Target, a bacterial DUF5615 domain-containing protein: MEKIKLYIDEDLSDRIAVALRSKGFNVVSAHELDMRGKADKEQLAYATKHGRVLLPRNVKHFVILQREYYEKGMSHNGIVVTDYLPLKELSRRITNFLNVRQRDEIKNSLDWLQNYK

Starting binder, a 124-residue nanobody (VHH): EVQLLESGGGLVQPGGSLRLSCAASGFTISSALMSWVRQAPGKGPEWVSGITASFGLTYYARSVEGRFTISRDNSKNTLYLQMNSLRAEDTAVYYCAKQRRIFFPNPERGIDHRGQGTLVTVSS

Computed backbone of the complex, before any changes:
Amino acid sequence: MEKIKLYIDEDLSDRIAVALRSKGFNVVSAHELDMRGKADKEQLAYATKHGRVLLPRNVKHFVILQREYYEKGMSHNGIVVTDYLPLKELSRRITNFLNVRQRDEIKNSLDWLQNYK
Amino acid sequence: EVQLLESGGGLVQPGGSLRLSCAASGFTISSALMSWVRQAPGKGPEWVSGITASFGLTYYARSVEGRFTISRDNSKNTLYLQMNSLRAEDTAVYYCAKQRRIFFPNPERGIDHRGQGTLVTVSS
């Protein structure tokens, strides 16, 4: 049973990553890794190389990138996307997601934090 | 009970257009990830297009991008697929799907419900 390791590339991600780590989750942020502003492909490649599920900044770009990965037979460890949310609600849904899902369930998929409300 | 009913399929010549409809009941269409999945004769299912719940963002398989447009009418609880510049390889049964997640290569893995399908035949 493999726990999800999360990589957050979203505004406010430092506060979320710190809060989630204090609860025992394996979470890092793009800001903490000096990866903010990197291209969407770089963000997904980094997450993939380090065994992490990606929570990206830009929903539309990552829906497109998921399609490209599929068409090229490429793999990733999962992408979970969301609407803009207040910090408290974002943290709550990420917590629910991390408690409910295992790494193998999410590999090569695009999921939605709406599913974890 | 969730029900999805596709319509609008038929025979059309290459280069022609067709609009598919999917009437949904048992849930609010704007609250779900909705997609079109097609299955050509003798082939496995192929994801075609999707529309997100809250954002209403649309996305497409590369094979149909620029030719197909997914949309929804929330007042009629209905999903649409406008299909333009049709090609013979678009011949398939088209299914409307309420989708939880998108898995590749097996799009059916993430489908909660789908309808019976509507046949589109593109032939001279």
């Amino acid at each position: 049973m493999e726990k999800i390791k999360l990589y957050i590339d979203e505004d406010l991600s430092d506060r979320i990553a710190v809060a989630l780590r204090s609860k025992g989750f394996n979470v890092v942020s793009a800001h903490e890794l000096d990866m903010r502003g990197k291209a969407d492909k770089e963000q997904l490649a980094y997450a993939t190389k380090h065994g992490r599920v990606l929570l990206p900044r830009n929903v539309k770009h990552f829906v497109i990138l998921q399609r490209e990965y599929y068409e090229k037979g490429m793999s990733h460890n999962g992408i979970v996307v969301t609407d803009y949310l207040p910090l408290k609600e974002l943290s709550r849904r990420i917590t629910n997601f991390l408690n409910v899902r295992q790494r193998d369930e999410i590999k090569n998929s695009l999921d939605w934090l709406q599913n974890y409300k | 009970e969730v029900q999805l009913l596709e319509s609008g399929g038929g025979l059309v010549q290459p280069g022609g257009s067709l609009r598919l409809s999917c009437a949904a009941s048992g849930f609010t269409i704007s609250s779900a990830l909705m997609s079109w999945v097609r299955q050509a004769p003798g082939k496995g299912p192929e994801w075609v297009s999707g529309i997100t719940a809250s954002f209403g963002l649309t996305y497409y398989a590369r094979s149909v991008e620029g030719r197909f447009t997914i949309s929804r009418d929330n007042s009629k609880n209905t999903l649409y697929l406008q299909m333009n510049s049709l090609r013979a390889e678009d011949t398939a049964v088209y299914y409307c799907a309420k989708q939880r997640r998108i898995f590749f290569p097996n799009p059916e893995r993430g489908i909660d419900h789908r309808g019976q399908g509507t046949l589109v035949t593109v032939s001279s």

The modelled site on the target comprised a helical stretch from Val59 to Glu71, the loop residue Asp83, and a segment from Arg101 to Asn115 that includes the strand Leu110–Asp111–Trp112. Residues are numbered sequentially along each chain, without an antibody numbering scheme. All structures and binding outcomes described here were computed rather than measured. Each variant was made from the best design so far, termed the template.

## Variant 1: Leu57→Glu

Leu57→Glu put an acidic side chain in place of a hydrophobic one in CDR2. The starting design could not be placed reliably on the target, so the leucine had no assignable contacts. The mutation was predicted to impair binding. The variant's placement was also uncertain, leaving the loss unexplained.

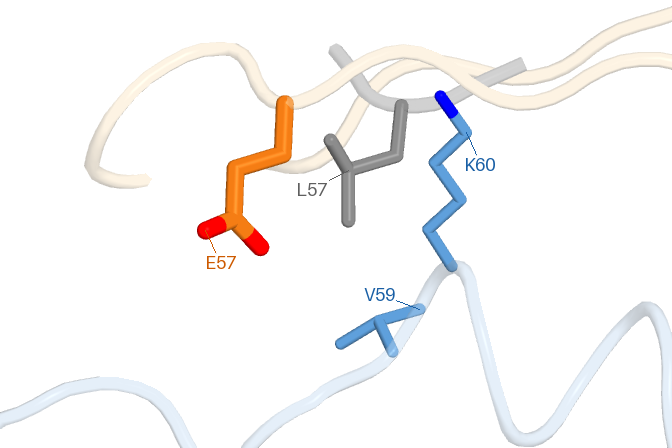
Leu57→Glu is shown with target Val59 and Lys60, with the old side chain gray, the new one orange and target residues blue. Only one of the repeated predictions is pictured each time, with dashes for its possible hydrogen bonds; a bond that most other predictions lack is treated as absent in the text.

## Variant 2: Ala53→Ser/Ile102→Ser

Ala53→Ser/Ile102→Ser introduced small polar residues into CDR2 and CDR3, at positions whose partners were undefined. Predicted binding was weaker than for the template. No dependable complex emerged, and the effect could not be assigned to either mutation.

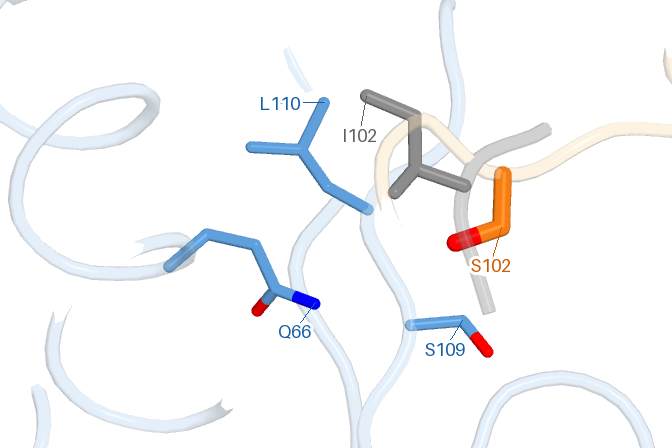
Ile102→Ser is shown with target Gln66, Ser109 and Leu110.

## Variant 3: Ile102→His

Ile102→His replaced the same CDR3 isoleucine, still without defined contacts, with a polar aromatic residue. This was predicted to impair binding. The binding mode remained unresolved, although the result suggested that the side chain at position 102 mattered on its own.

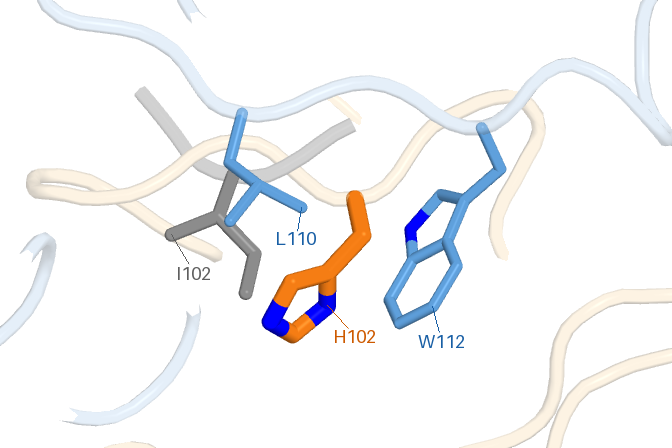
Ile102→His is shown with target Leu110 and Trp112.

## Variant 4: Ser54→Asn

Ser54→Asn exchanged a hydroxyl for a larger amide at a CDR2 position with no established partner. Predicted binding was essentially unchanged. The nanobody still lacked a well-defined position on the target, and the starting design remained the template.

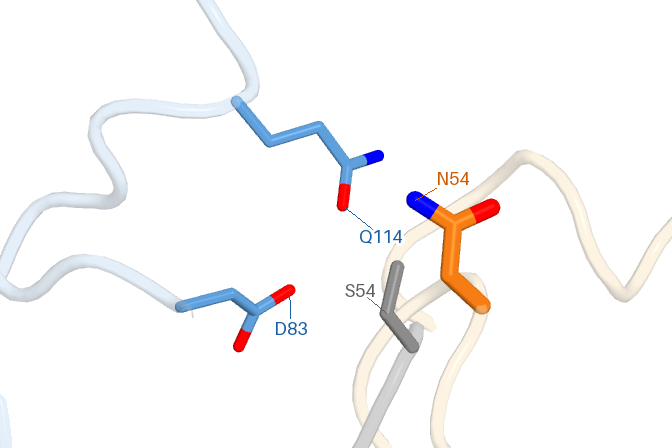
Ser54→Asn is shown with target Asp83 and Gln114.

## Variant 5: Pro105→Lys

Pro105→Lys replaced a CDR3 proline, whose contacts were unknown, with a long, flexible, basic residue. The mutation was predicted to improve binding greatly, and the variant became the template. The complex was now modelled with confidence, with Lys105 resting against target Tyr70. Lysine's methylene groups suit an aromatic surface, and removing proline may also have freed the loop backbone to fit the site. The two effects could not be separated.

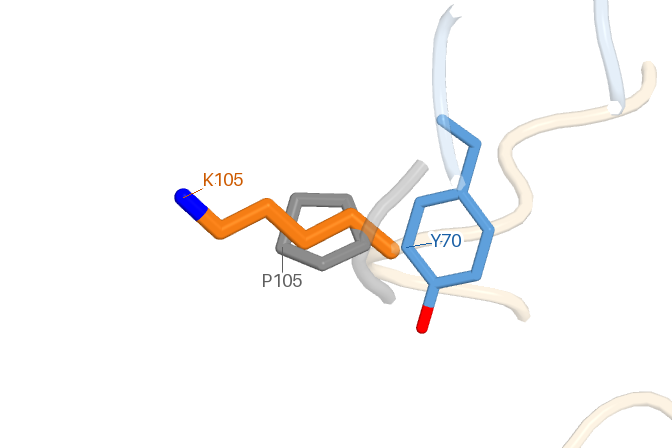
Pro105→Lys is shown with target Tyr70.

## Variant 6: Ser54→Gly

Ser54→Gly removed a side chain that made no persistent contact with the target in the new template. The effect on predicted binding was negligible, and serine was kept. Glycine also found no stable partner, consistent with a position that contributed little.

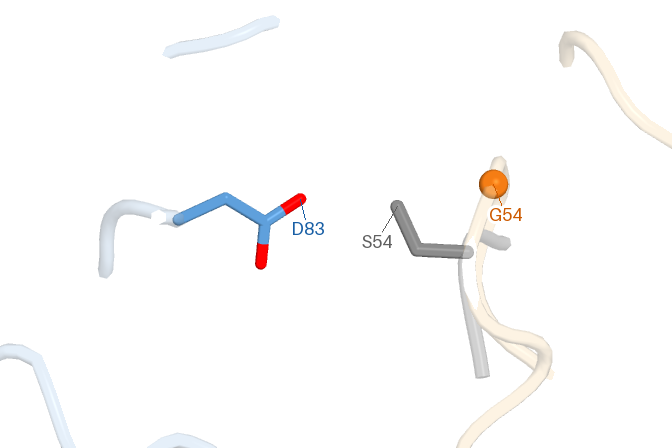
Ser54→Gly is shown with target Asp83.

## Variant 7: Ile102→Tyr

Ile102→Tyr enlarged a residue that lay against target Trp112 and used its backbone to hydrogen-bond with target Gln66 and the backbone of Leu110. The substitution was predicted to impair binding severely, and the nanobody could no longer be placed reliably. A backbone held so close to the target strand may have left too little room for a bulky ring.

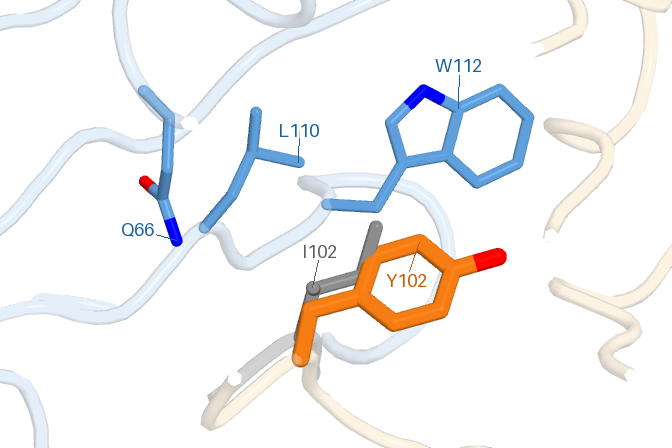
Ile102→Tyr is shown with target Gln66, Leu110 and Trp112.

## Variant 8: Tyr59→Trp

Tyr59→Trp widened a CDR2 aromatic side chain that touched target Val63. Predicted binding stayed about level, so the mutation was not retained. The tryptophan reached both Val63 and Trp112 of the target, and binder Leu57 gained contact with target Val59. The extra packing apparently offered no net advantage over tyrosine.

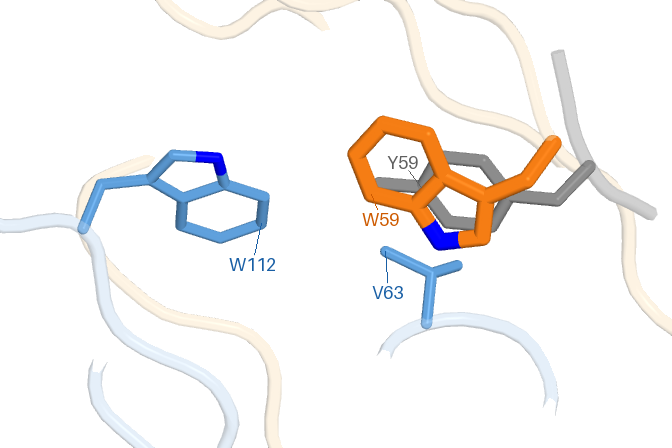
Tyr59→Trp is shown with target Val63 and Trp112.

## Variant 9: Ile102→Thr

Ile102→Thr kept a β-branched shape but reduced size and added polarity, at the residue that packed against target Trp112 and made backbone hydrogen bonds to Gln66 and Leu110. Predicted binding fell sharply, and the complex became uncertain. Together with the histidine and tyrosine results, this suggested that the position needed an aliphatic side chain of about isoleucine's size.

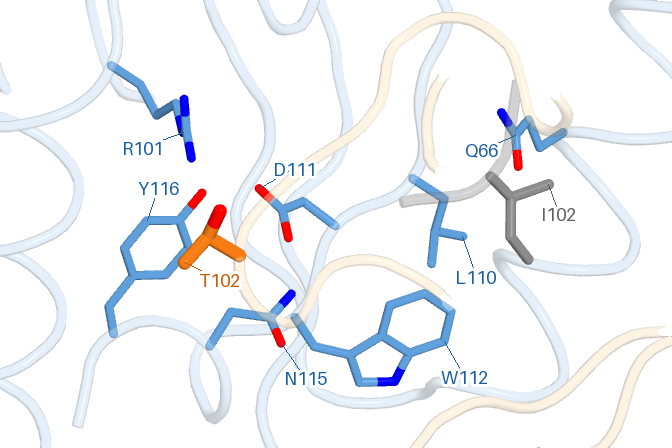
Ile102→Thr is overlaid on the template's pose, with target residues including Gln66, Leu110 and Trp112.

## Variant 10: Ser54→Asp

Ser54→Asp added a negative charge where serine had no lasting target contact. The variant was predicted to bind about as well as the template and was not adopted. The aspartate sat near the similarly charged target Asp83 without evident cost, perhaps because solvent screened the repulsion.

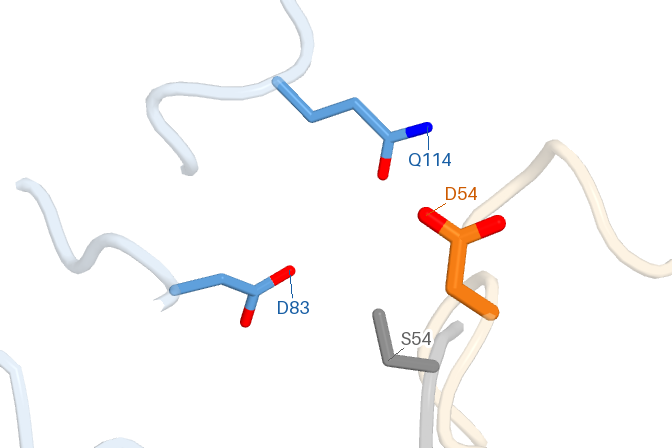
Ser54→Asp is shown with target Asp83 and Gln114.

## Variant 11: Leu33→Asn/Phe103→Asp

Leu33→Asn/Phe103→Asp made two hydrophobic positions polar. Leu33 in CDR1 had contacted target Trp112, and Phe103 in CDR3 had lain against target Ser109. A large improvement in binding was predicted, and both mutations were carried forward. Asn33 maintained the packing with Trp112, whereas Asp103 only grazed target Gln66, Asn108 and Ser109. Aspartate may have suited these polar surroundings better than a phenyl ring, but the contacts did not explain so large a gain, and neither mutation was tested alone.

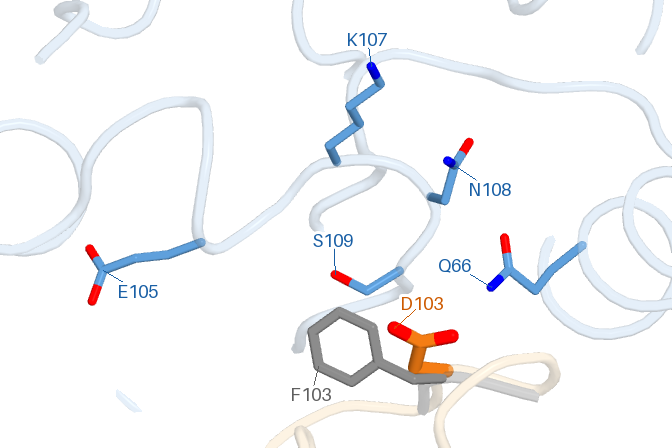
Phe103→Asp is shown with target Gln66, Glu105, Lys107, Asn108 and Ser109.

## Variant 12: Phe104→Ser

Phe104→Ser removed a CDR3 ring that spanned Gln66, Arg67 and Tyr70 on the target helix. The change was predicted to impair binding. Serine touched target Tyr69 and Tyr70 and hydrogen-bonded to the Asn108 backbone through both its side chain and its backbone. Binder Trp47 and Ile102 gained packing with target Arg67 and Gln66, respectively, and the binder Arg62 backbone bonded to target Glu71, but Lys105 lost its contact with Tyr70. The new interactions probably did not make up for the lost phenylalanine and lysine packing on the helix.

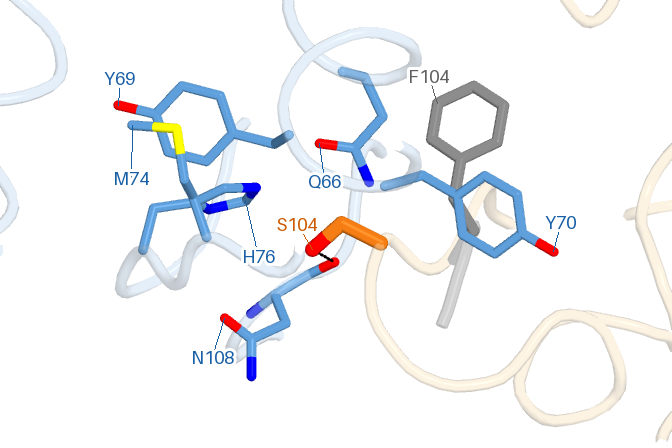
Phe104→Ser is shown with the template overlaid on the variant's pose, among target residues including Gln66, Tyr69, Tyr70 and Asn108.

## Variant 13: Gln99→Ile

Gln99→Ile placed a hydrophobic residue at the base of CDR3, where glutamine had no consistent target contact. It was predicted to improve binding and entered the template. Ile99 made only marginal contact with target Trp112, so the benefit may have been indirect, for example through support of the loop's conformation.

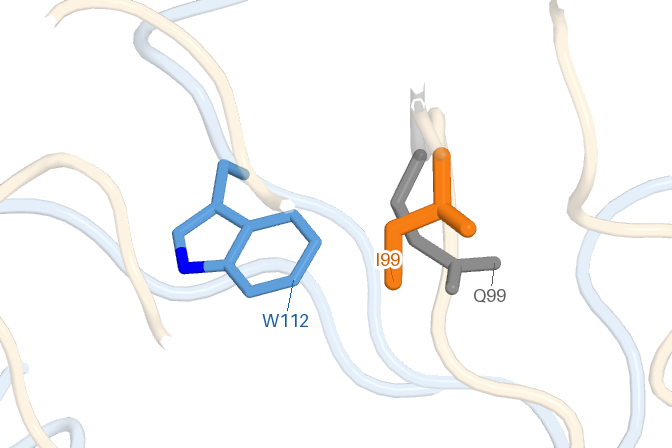
Gln99→Ile is shown with target Trp112.

## Variant 14: Ser54→Gly

Ser54→Gly was applied to the updated template, in which the serine hydrogen-bonded to target Asp83. No appreciable change in binding was predicted, and serine stayed. Glycine made no sustained contact, implying that the hydrogen bond was worth little, possibly because water could replace it.

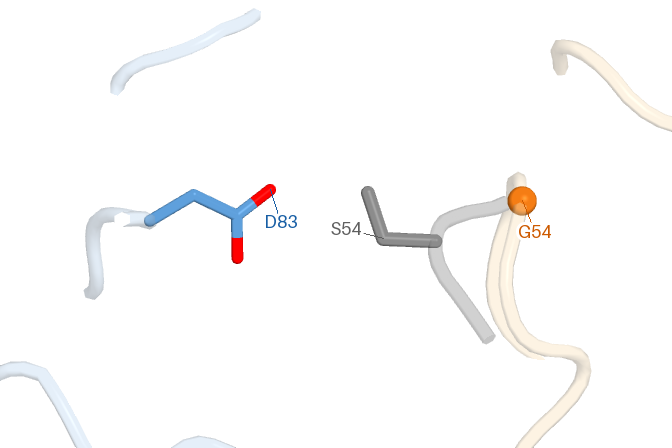
Ser54→Gly is shown beside target Asp83.

## Variant 15: Asn33→Tyr

Asn33→Tyr introduced a large aromatic residue where asparagine met target Trp112. Binding was predicted to be impaired. Tyrosine kept that contact and added packing and a hydrogen bond with target Gln114. However, binder Ser54 lost its bond to target Asp83, and binder Leu57 lost contact with target Lys60. Since the Ser54 bond had appeared dispensable, a broader displacement of CDR2 by the ring was the more plausible cause.

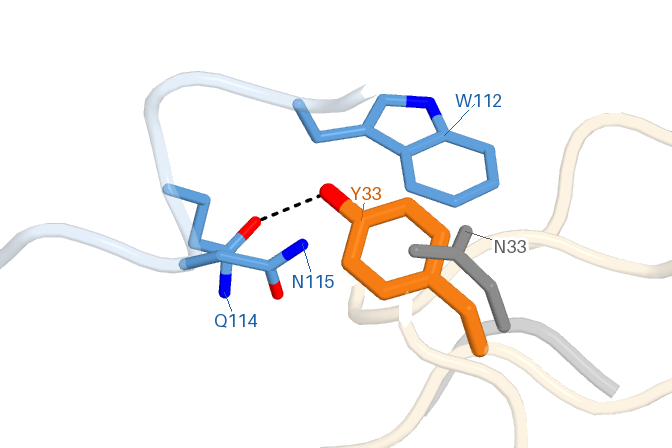
Asn33→Tyr is shown with target Trp112, Gln114 and Asn115.

## Variant 16: Arg100→Tyr/Ile102→Ala

Arg100→Tyr/Ile102→Ala altered two CDR3 residues. Arg100 had sat near the positive charge of target Arg101, with its backbone bonded to target Asn115. Ile102 had packed against target Val63, Leu110 and Trp112, with backbone bonds to Gln66 and Leu110. The pair was predicted to impair binding and was not retained.

The backbone bonds at both positions persisted, but alanine packed only against Trp112. Binder Arg101 gained a salt bridge with target Asp111, and binder Ile99 and Asp103 settled against target Trp112 and Ser109, respectively. Binder Arg109 lost its hydrogen bond to the backbone of target Asp104. Reduced hydrophobic packing may have outweighed the relief of charge repulsion, in line with the other Ile102 variants, although neither mutation was isolated.

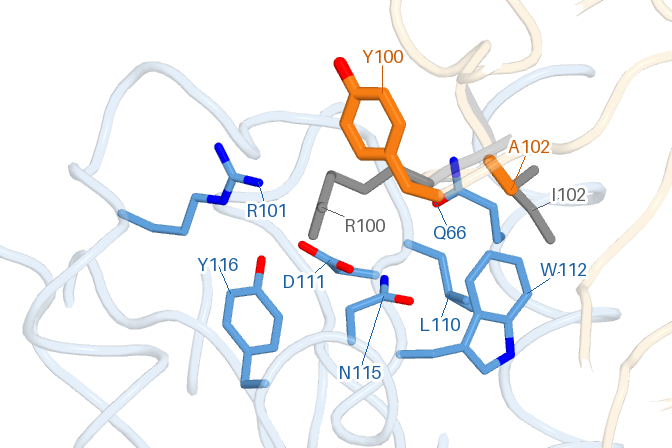
Arg100→Tyr/Ile102→Ala is shown with target residues including Gln66, Arg101, Leu110, Trp112 and Asn115.

## Final design and target preferences

The best design was variant 13, which carried Leu33→Asn/Gln99→Ile/Phe103→Asp/Pro105→Lys. It had a confidently modelled interface and was predicted to bind far better than the starting nanobody.

Final sequence: EVQLLESGGGLVQPGGSLRLSCAASGFTISSANMSWVRQAPGKGPEWVSGITASFGLTYYARSVEGRFTISRDNSKNTLYLQMNSLRAEDTAVYYCAKIRRIDFKNPERGIDHRGQGTLVTVSS

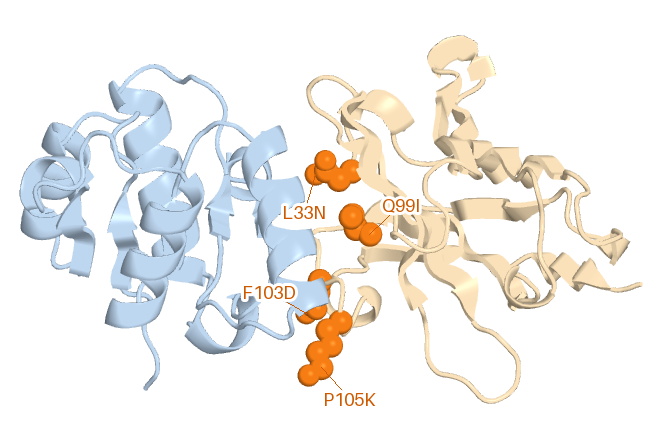
The final complex is shown with the target pale blue, the binder pale orange and side chains that differ from the start as orange spheres.

The predictions favored a CDR3 that bridged the target's helix and strand. This called for aliphatic Ile102 among target Val63, Leu110 and Trp112, with its backbone bonded to the strand, aromatic Phe104 across the helix, and lysine rather than proline at position 105, beside target Tyr70. Isoleucine was preferred to glutamine at position 99, and the small polar residues Asn33 and Asp103 were favored as a pair.

Around this core, binder Leu57 and Tyr59 covered target Val59, Lys60 and Val63. Framework residues Arg62 and Glu65 formed salt bridges with target Glu71 and Arg67, respectively, although their importance was untested. Binder position 54 tolerated every replacement tried, and position 59 accepted tryptophan without benefit.

The predictions argued against smaller, polar or aromatic replacements for Ile102, serine at position 104, tyrosine at position 33 and, in the starting design, glutamate at position 57. They favored preserving the nonpolar packing on the helix and strand over adding hydrogen bonds or salt bridges at its expense.